# Minibinder substitutions against a bacterial DUF2958 domain-containing protein

The target is a DUF2958 domain-containing protein from bacteria.

Target sequence: MKLLTEDLKKSLPSLDEMRDDPDPMVHAKFFTPDAHWTWYIVAFDGKDIFHGFVDGDFPEAGDFALSELESIRGPLGLKVERDKYFVPKPLSKIRSEVYRNRGWKR

Starting binder sequence: SREAIERALEQLLDEVARRYAEDDEDIEVILRLYRRVKRQGATVELVNAALEALAKYFRGRGVPADADDFKRRFLELLRRQ

Computed backbone of the complex, before any changes:
Amino acid sequence: MKLLTEDLKKSLPSLDEMRDDPDPMVHAKFFTPDAHWTWYIVAFDGKDIFHGFVDGDFPEAGDFALSELESIRGPLGLKVERDKYFVPKPLSKIRSEVYRNRGWKR
Amino acid sequence: SREAIERALEQLLDEVARRYAEDDEDIEVILRLYRRVKRQGATVELVNAALEALAKYFRGRGVPADADDFKRRFLELLRRQ
């Protein structure tokens, strides 16, 4: 499955554009079907680098490469997928959901 | 037995493909999971992990797949072997 579609690329702000946004939108969700990693996509540099929120071993904001995501294979050999069911929502809601799912109330 | 687990899994994956697969990519994922289970040695635990991954894969594609339904059907088919 293609992770960065043309529609997604057009919708993503640059890292500079989102810098001053206190609660940016999450536009996409990528995930490992055969592991527990999820990437919530907020911004893209136009080349290879996403900014977003990563729910892996520890939930944290960070930068990560499209090229790295495309190379990942899980323990059963599955690729990273884009959640076609995902509806864009503010990052604050995503953080709350991730923390609740882990039993981490704020 | 290993052979019974493999036959039950093949039957389940055929049902899943017929019900949920929409394109060649979906079929390739199903076949990859089947080949992985066979290669690693079919156990109920490995099949359950594969069915969880498959349900999660289809949910991400907008299909209301449920891992517990897949696992329950697999056990039904296994008992018939």

All structures and binding effects here are computational predictions, with no experimental measurement behind them.

## Step 1: Ala50→Phe and Lys56→Leu

With Ala50→Phe and Lys56→Leu in helix 3, the binder is predicted to bind far worse than the starting design, which remains the incumbent. Ala50 only grazes target Leu76, whereas Lys56 lies against target Phe31 and Pro33 and hydrogen-bonds to the backbone of target Thr32 and Ala35. The variant has no reliable modelled placement. A leucine side chain cannot make those hydrogen bonds, a plausible cost, but the bulky phenylalanine may also contribute.

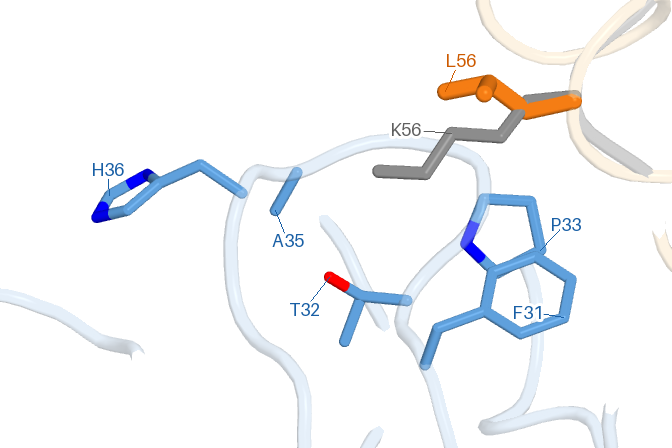
Lys56→Leu overlaid on the earlier design's pose, with the old side chain gray, the new one orange, and target Phe31, Thr32, Pro33, Ala35 and His36 blue. The close-ups each come from a single predicted structure, whose polar contacts are dashed; a bond that most other predictions lack is treated as absent in the text.

## Step 2: Lys56→Ile

Lys56→Ile alone has a large negative predicted effect and is dropped. Isoleucine is hydrophobic and branches near the backbone, offering neither lysine's reach nor its charged tip to the backbone of target Thr32 and Ala35. The binder's position becomes uncertain, suggesting that a nonpolar side chain beside target Phe31 and Pro33 is not enough.

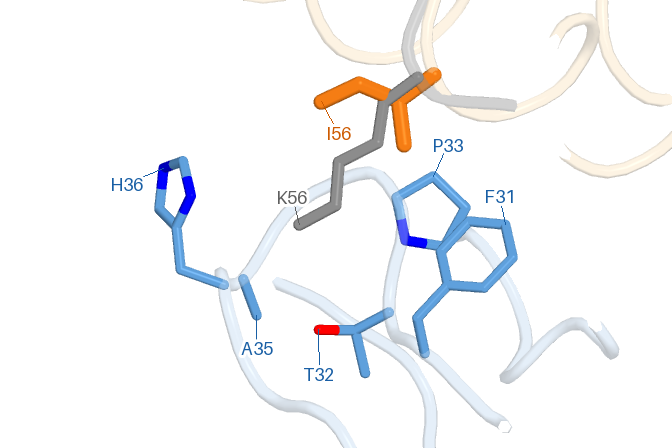
Lys56→Ile beside target Phe31, Thr32, Pro33, Ala35 and His36.

## Step 3: Leu33→Ala and Leu46→Phe

The pair Leu33→Ala and Leu46→Phe underperforms the incumbent in silico by a wide margin. Leu33, on helix 2, nestles against target Leu76 and Leu78, while Leu46, on helix 3, scarcely reaches target Leu76. No dependable complex emerges for the variant. Alanine probably leaves the target's leucines poorly covered, though that cannot be separated from any crowding by phenylalanine.

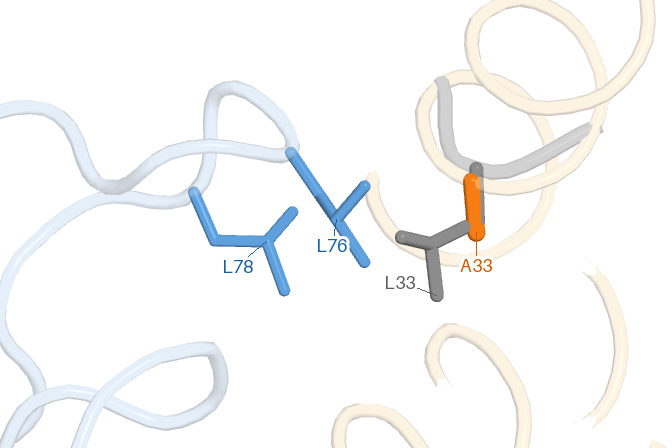
Leu33→Ala overlaid on the earlier design's pose, with target Leu76 and Leu78.

## Step 4: Arg36→Gln

Predicted binding is essentially unchanged by Arg36→Gln in helix 2, so the incumbent stays. Glutamine rests against target Leu76 as arginine does, and binder Gln40 gains a hydrogen bond to the backbone of target Pro75, without a net benefit. The positive charge seems dispensable here, perhaps because the side chain's carbon stem supplies the packing.

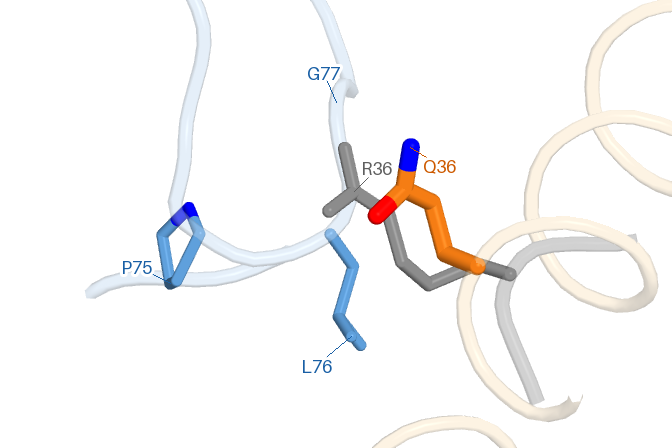
Arg36→Gln with target Pro75, Leu76 and Gly77.

## Step 5: Lys56→Arg

Lys56→Arg performs about as well as the incumbent in silico and is not carried forward. Arginine keeps the contact with target Pro33 and hydrogen-bonds to its backbone, but gives up lysine's contacts with target Phe31, Thr32 and Ala35. Set against leucine and isoleucine, this suggests that the site accepts a long, positive hydrogen-bond donor, with some freedom in which backbone oxygen it reaches.

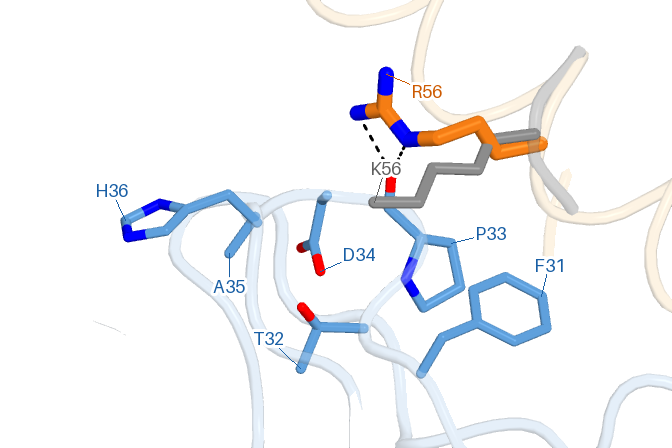
Lys56→Arg alongside target residues Phe31 through His36.

## Step 6: Glu25→Thr and Gln40→Ala

Predicted binding is weaker with Glu25→Thr and Gln40→Ala, both in helix 2, and neither is kept. Glu25 touches target Met1 and hydrogen-bonds to its backbone, despite lying near the similarly charged target Glu81. Gln40 only brushes target Pro75 and Leu76. Both replacements shorten the reach toward the target, but the variant cannot be placed with confidence, and their separate effects are unknown.

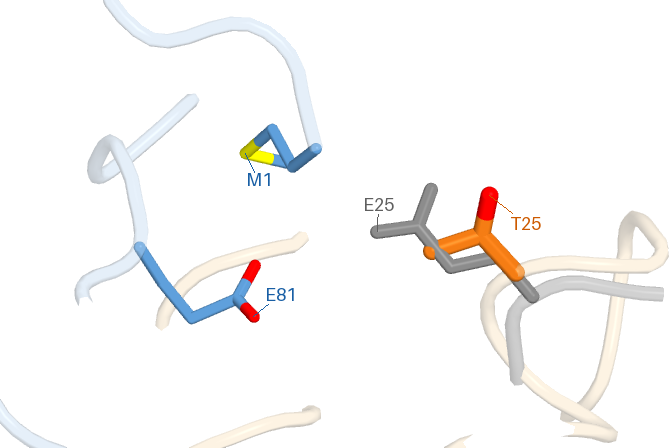
Glu25→Thr with target Met1 and Glu81.

## Step 7: Leu33→Trp

The Leu33→Trp variant is predicted to bind worse, and leucine stays. The original fit against target Leu76 and Leu78 gives way to an uncertain binding arrangement. Tryptophan is also hydrophobic, so the likely problem is the size and shape of its rigid rings. Together with the alanine variant, this points to a preference for a medium-sized side chain.

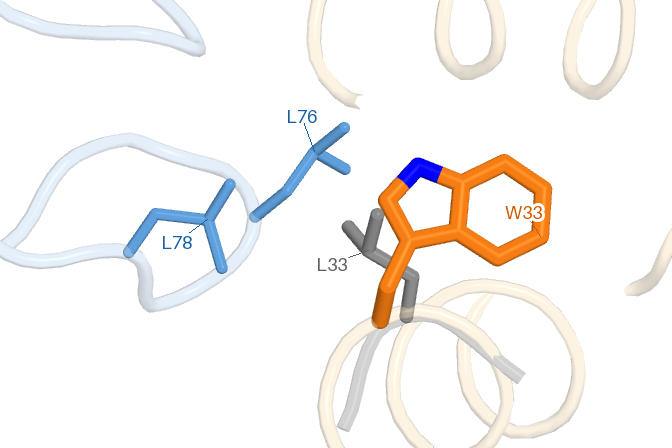
Leu33→Trp superposed on the earlier design's pose, beside target Leu76 and Leu78.

## Step 8: Val29→Trp and Ala50→Met

Combining Val29→Trp in helix 2 with Ala50→Met in helix 3 makes predicted binding far weaker, so both are discarded. Val29 has marginal contact with target Leu78, as does Ala50 with target Leu76, and the enlarged variant has no trustworthy docked position. Light contact need not mean spare room: either new side chain could crowd the interface or disturb the binder's own helices.

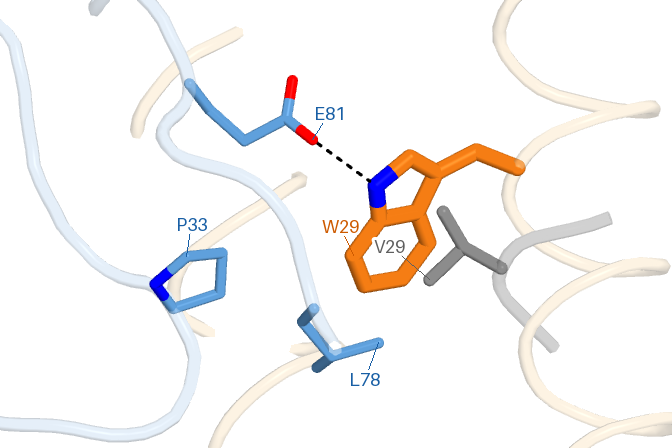
Val29→Trp with target Pro33, Leu78 and Glu81.

## Step 9: Arg32→Thr

Arg32→Thr in helix 2 outperforms the starting design in silico and becomes the incumbent. Arginine lies along target Gly77 and Leu78, while threonine in this model touches only Leu78. A compact, uncharged residue may suit this nonpolar stretch of loop better than a long, flexible, charged one, although it makes no new contact that would explain the gain.

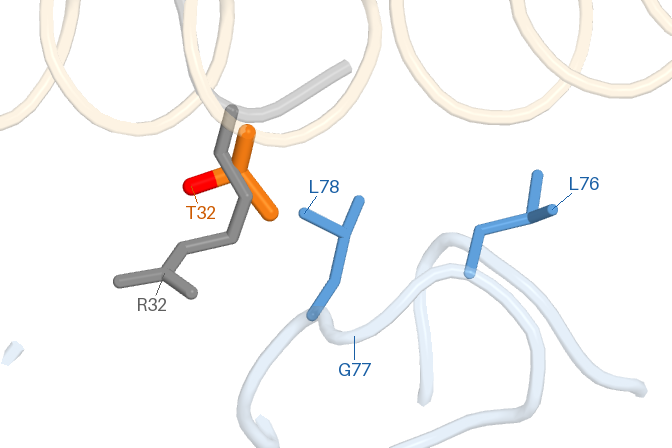
Arg32→Thr beside target Leu76, Gly77 and Leu78.

## Step 10: Glu25→Tyr and Arg36→Leu

The predicted effect of adding Glu25→Tyr and Arg36→Leu is negative, and the incumbent holds. Tyrosine retains glutamate's packing and backbone hydrogen bond with target Met1, and also touches and hydrogen-bonds to target Glu81. Leucine still meets target Leu76 but lacks the hydrogen bond that Arg36 now makes to the backbone of target Pro75. Binder Val29 also loses its packing against target Leu78. Tyrosine's added contacts do not yield a net gain, and neither substitution can be singled out.

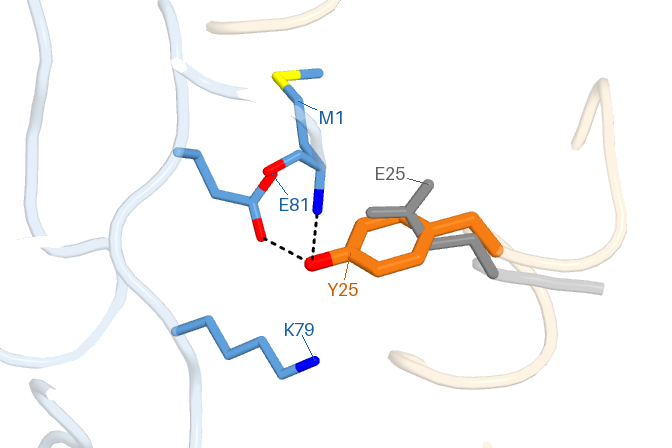
Glu25→Tyr with target Met1, Lys79 and Glu81.

## Step 11: Glu25→Met

On its own, Glu25→Met underperforms in silico and is set aside. Methionine stays against target Met1 but loses the hydrogen bond to its backbone. Removing the negative charge near target Glu81 might have been expected to help, so the result suggests that glutamate's polarity or charge is worth more than that repulsion costs.

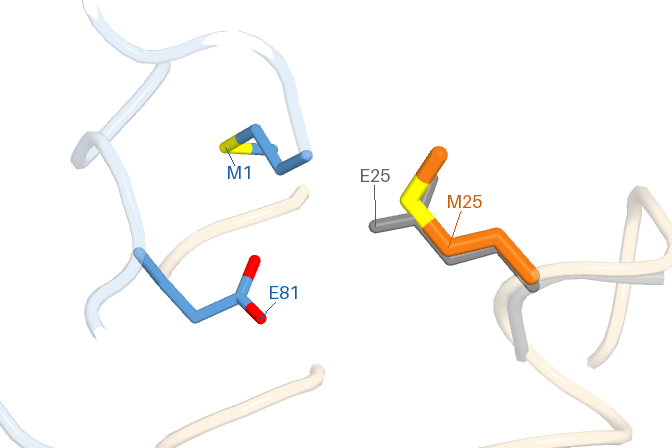
Glu25→Met near target Met1 and Glu81.

## Step 12: Arg36→Phe and Gly60→Thr

The variant carrying Arg36→Phe and Gly60→Thr is predicted to bind far worse than the incumbent. Arg36 engages target Pro75 and Leu76, and Gly60, in helix 3, forms a backbone-to-backbone hydrogen bond with target Lys84. The new complex is too uncertain for contacts to be read. Phenylalanine cannot replace arginine's hydrogen bond, and branched threonine may obstruct the close approach that glycine allows; either could matter.

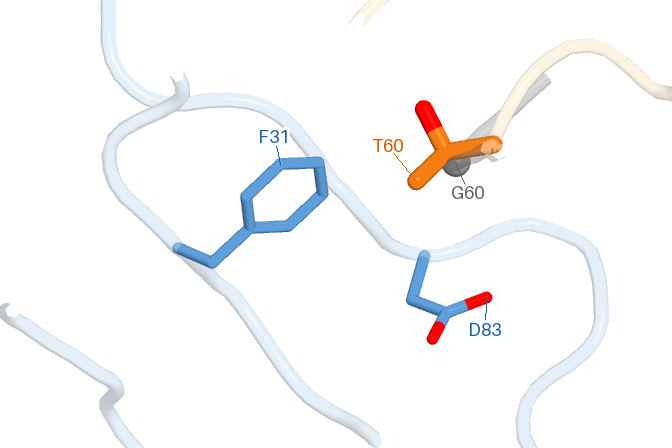
Gly60→Thr with target Phe31 and Asp83.

## Step 13: Leu31→Arg

Predicted binding is stronger with Leu31→Arg, which joins Thr32 in the incumbent. Neither leucine nor arginine makes lasting contact with the target from this helix 2 position, so the contacts do not explain the result. An indirect effect on the binder's fold or surface is possible.

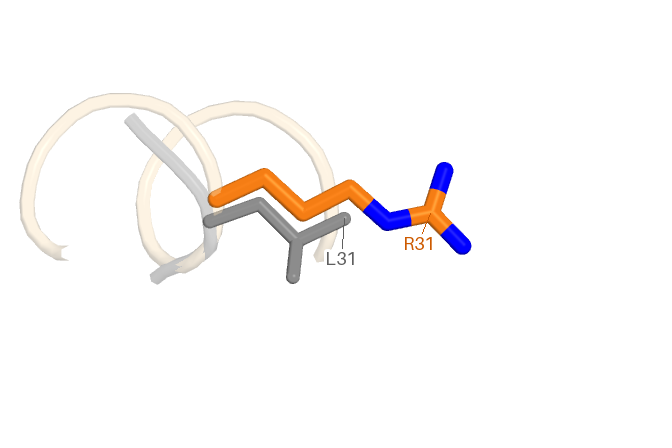
Leu31→Arg, with no target residue near enough to be drawn.

## Step 14: Glu25→Asp and Arg36→Glu

Together, Glu25→Asp and Arg36→Glu have a positive predicted effect, and both enter the incumbent. The shorter Asp25 only skims target Met1 and loses the backbone hydrogen bond, but its charge no longer sits close to target Glu81. Glu36 keeps the packing against target Leu76, while binder Gln40 replaces Arg36 as the hydrogen-bond partner of the target Pro75 backbone.

Keeping an acid at position 25 while easing repulsion may help, as may the charge reversal at 36, but neither is tested alone. The Gln40 bond also appears in step 4 without a gain, so it is unlikely to be the whole explanation.

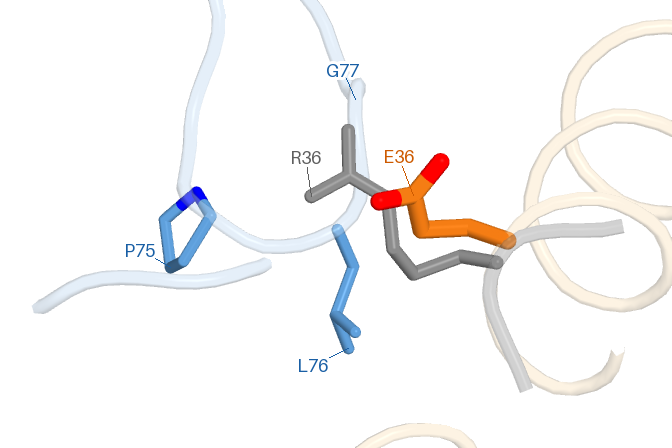
Arg36→Glu beside target Pro75, Leu76 and Gly77.

## Step 15: Tyr57→Thr and Gly60→Ala

Tyr57→Thr with Gly60→Ala, both in helix 3, weakens predicted binding and is not retained. Tyrosine spans target Pro33 and Glu81, whereas threonine reaches only Glu81. Alanine preserves the backbone hydrogen bond with target Lys84 and adds contact with target Phe31. Elsewhere, binder Lys56 loses its hydrogen bond to target Ala35, and binder Arg61 is no longer near the like charge of target Lys84. The losses along the target's Pro33 loop plausibly outweigh the gains, though each substitution's share is unresolved.

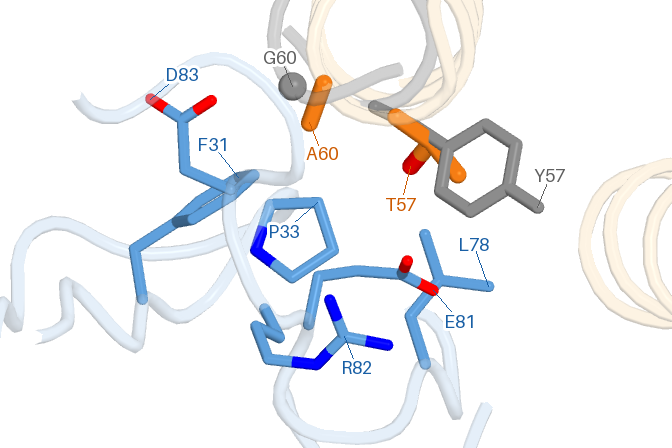
Gly60→Ala and Tyr57→Thr with target Phe31, Pro33, Leu78, Glu81, Arg82 and Asp83.

## Step 16: Lys56→Gln

Lys56→Gln underperforms the incumbent in silico, so lysine remains. Glutamine touches target Pro33 but loses the packing against target Phe31 and the backbone hydrogen bonds to target Thr32 and Ala35. It is polar, yet shorter than lysine and neutral. Since only arginine matches lysine among the replacements tried, reach and positive charge probably matter here.

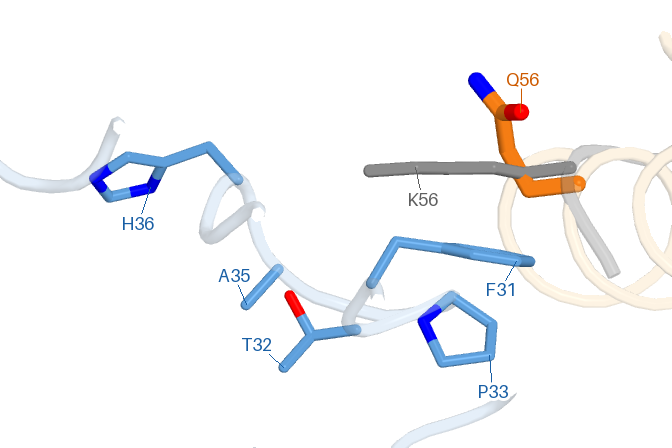
Lys56→Gln beside target Phe31, Thr32, Pro33, Ala35 and His36.

## The resulting design and what the target favors

The best design overall is the incumbent from step 14, carrying Glu25→Asp, Leu31→Arg, Arg32→Thr and Arg36→Glu. It is predicted to bind far better than the start, and its interface is modelled with confidence.

Final binder sequence: SREAIERALEQLLDEVARRYAEDDDDIEVIRTLYREVKRQGATVELVNAALEALAKYFRGRGVPADADDFKRRFLELLRRQ

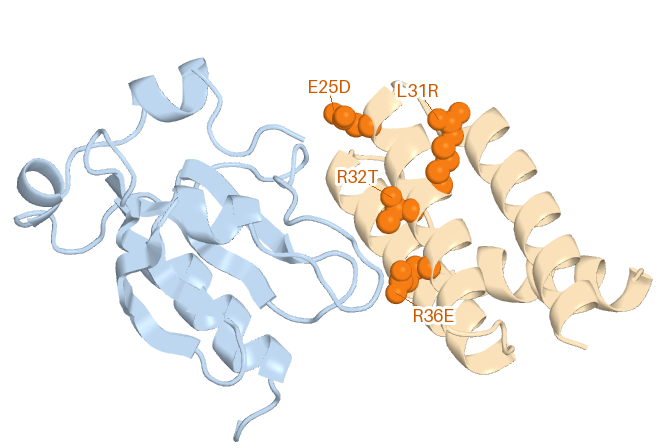
The whole final complex, with the target pale blue, the binder pale orange, and side chains that differ from the start as orange spheres.

The predictions favor a binder whose helix 2 covers the target loop from Pro75 to Leu78 with moderately sized side chains. Binder Leu33 meets both target leucines, flanked by Val29 and a compact Thr32, which also reaches target Gly77 in the final model. Binder position 36 contacts target Leu76 without needing a positive charge, and Gln40 offers an amide to the target Pro75 backbone. An acidic residue is favored at binder position 25, with aspartate preferred when paired with Glu36. Away from the interface, arginine is favored over leucine at 31.

On helix 3, the predictions favor a long, positive donor at position 56, lysine or arginine, for the target backbone around Pro33. The best design also keeps a small Ala53 against target Asp34, an aromatic Tyr57 across target Pro33 and Glu81, Gly60 at the backbone of target Lys84, and Arg61 against target Met1.

The clearest things to avoid in the binder are an uncharged residue at 56, tryptophan at 33 and methionine at 25. Added bulk at 29, 46, 50 or 60 and smaller residues at 33 or 57 also accompany weaker predicted binding, though that evidence comes only from paired substitutions.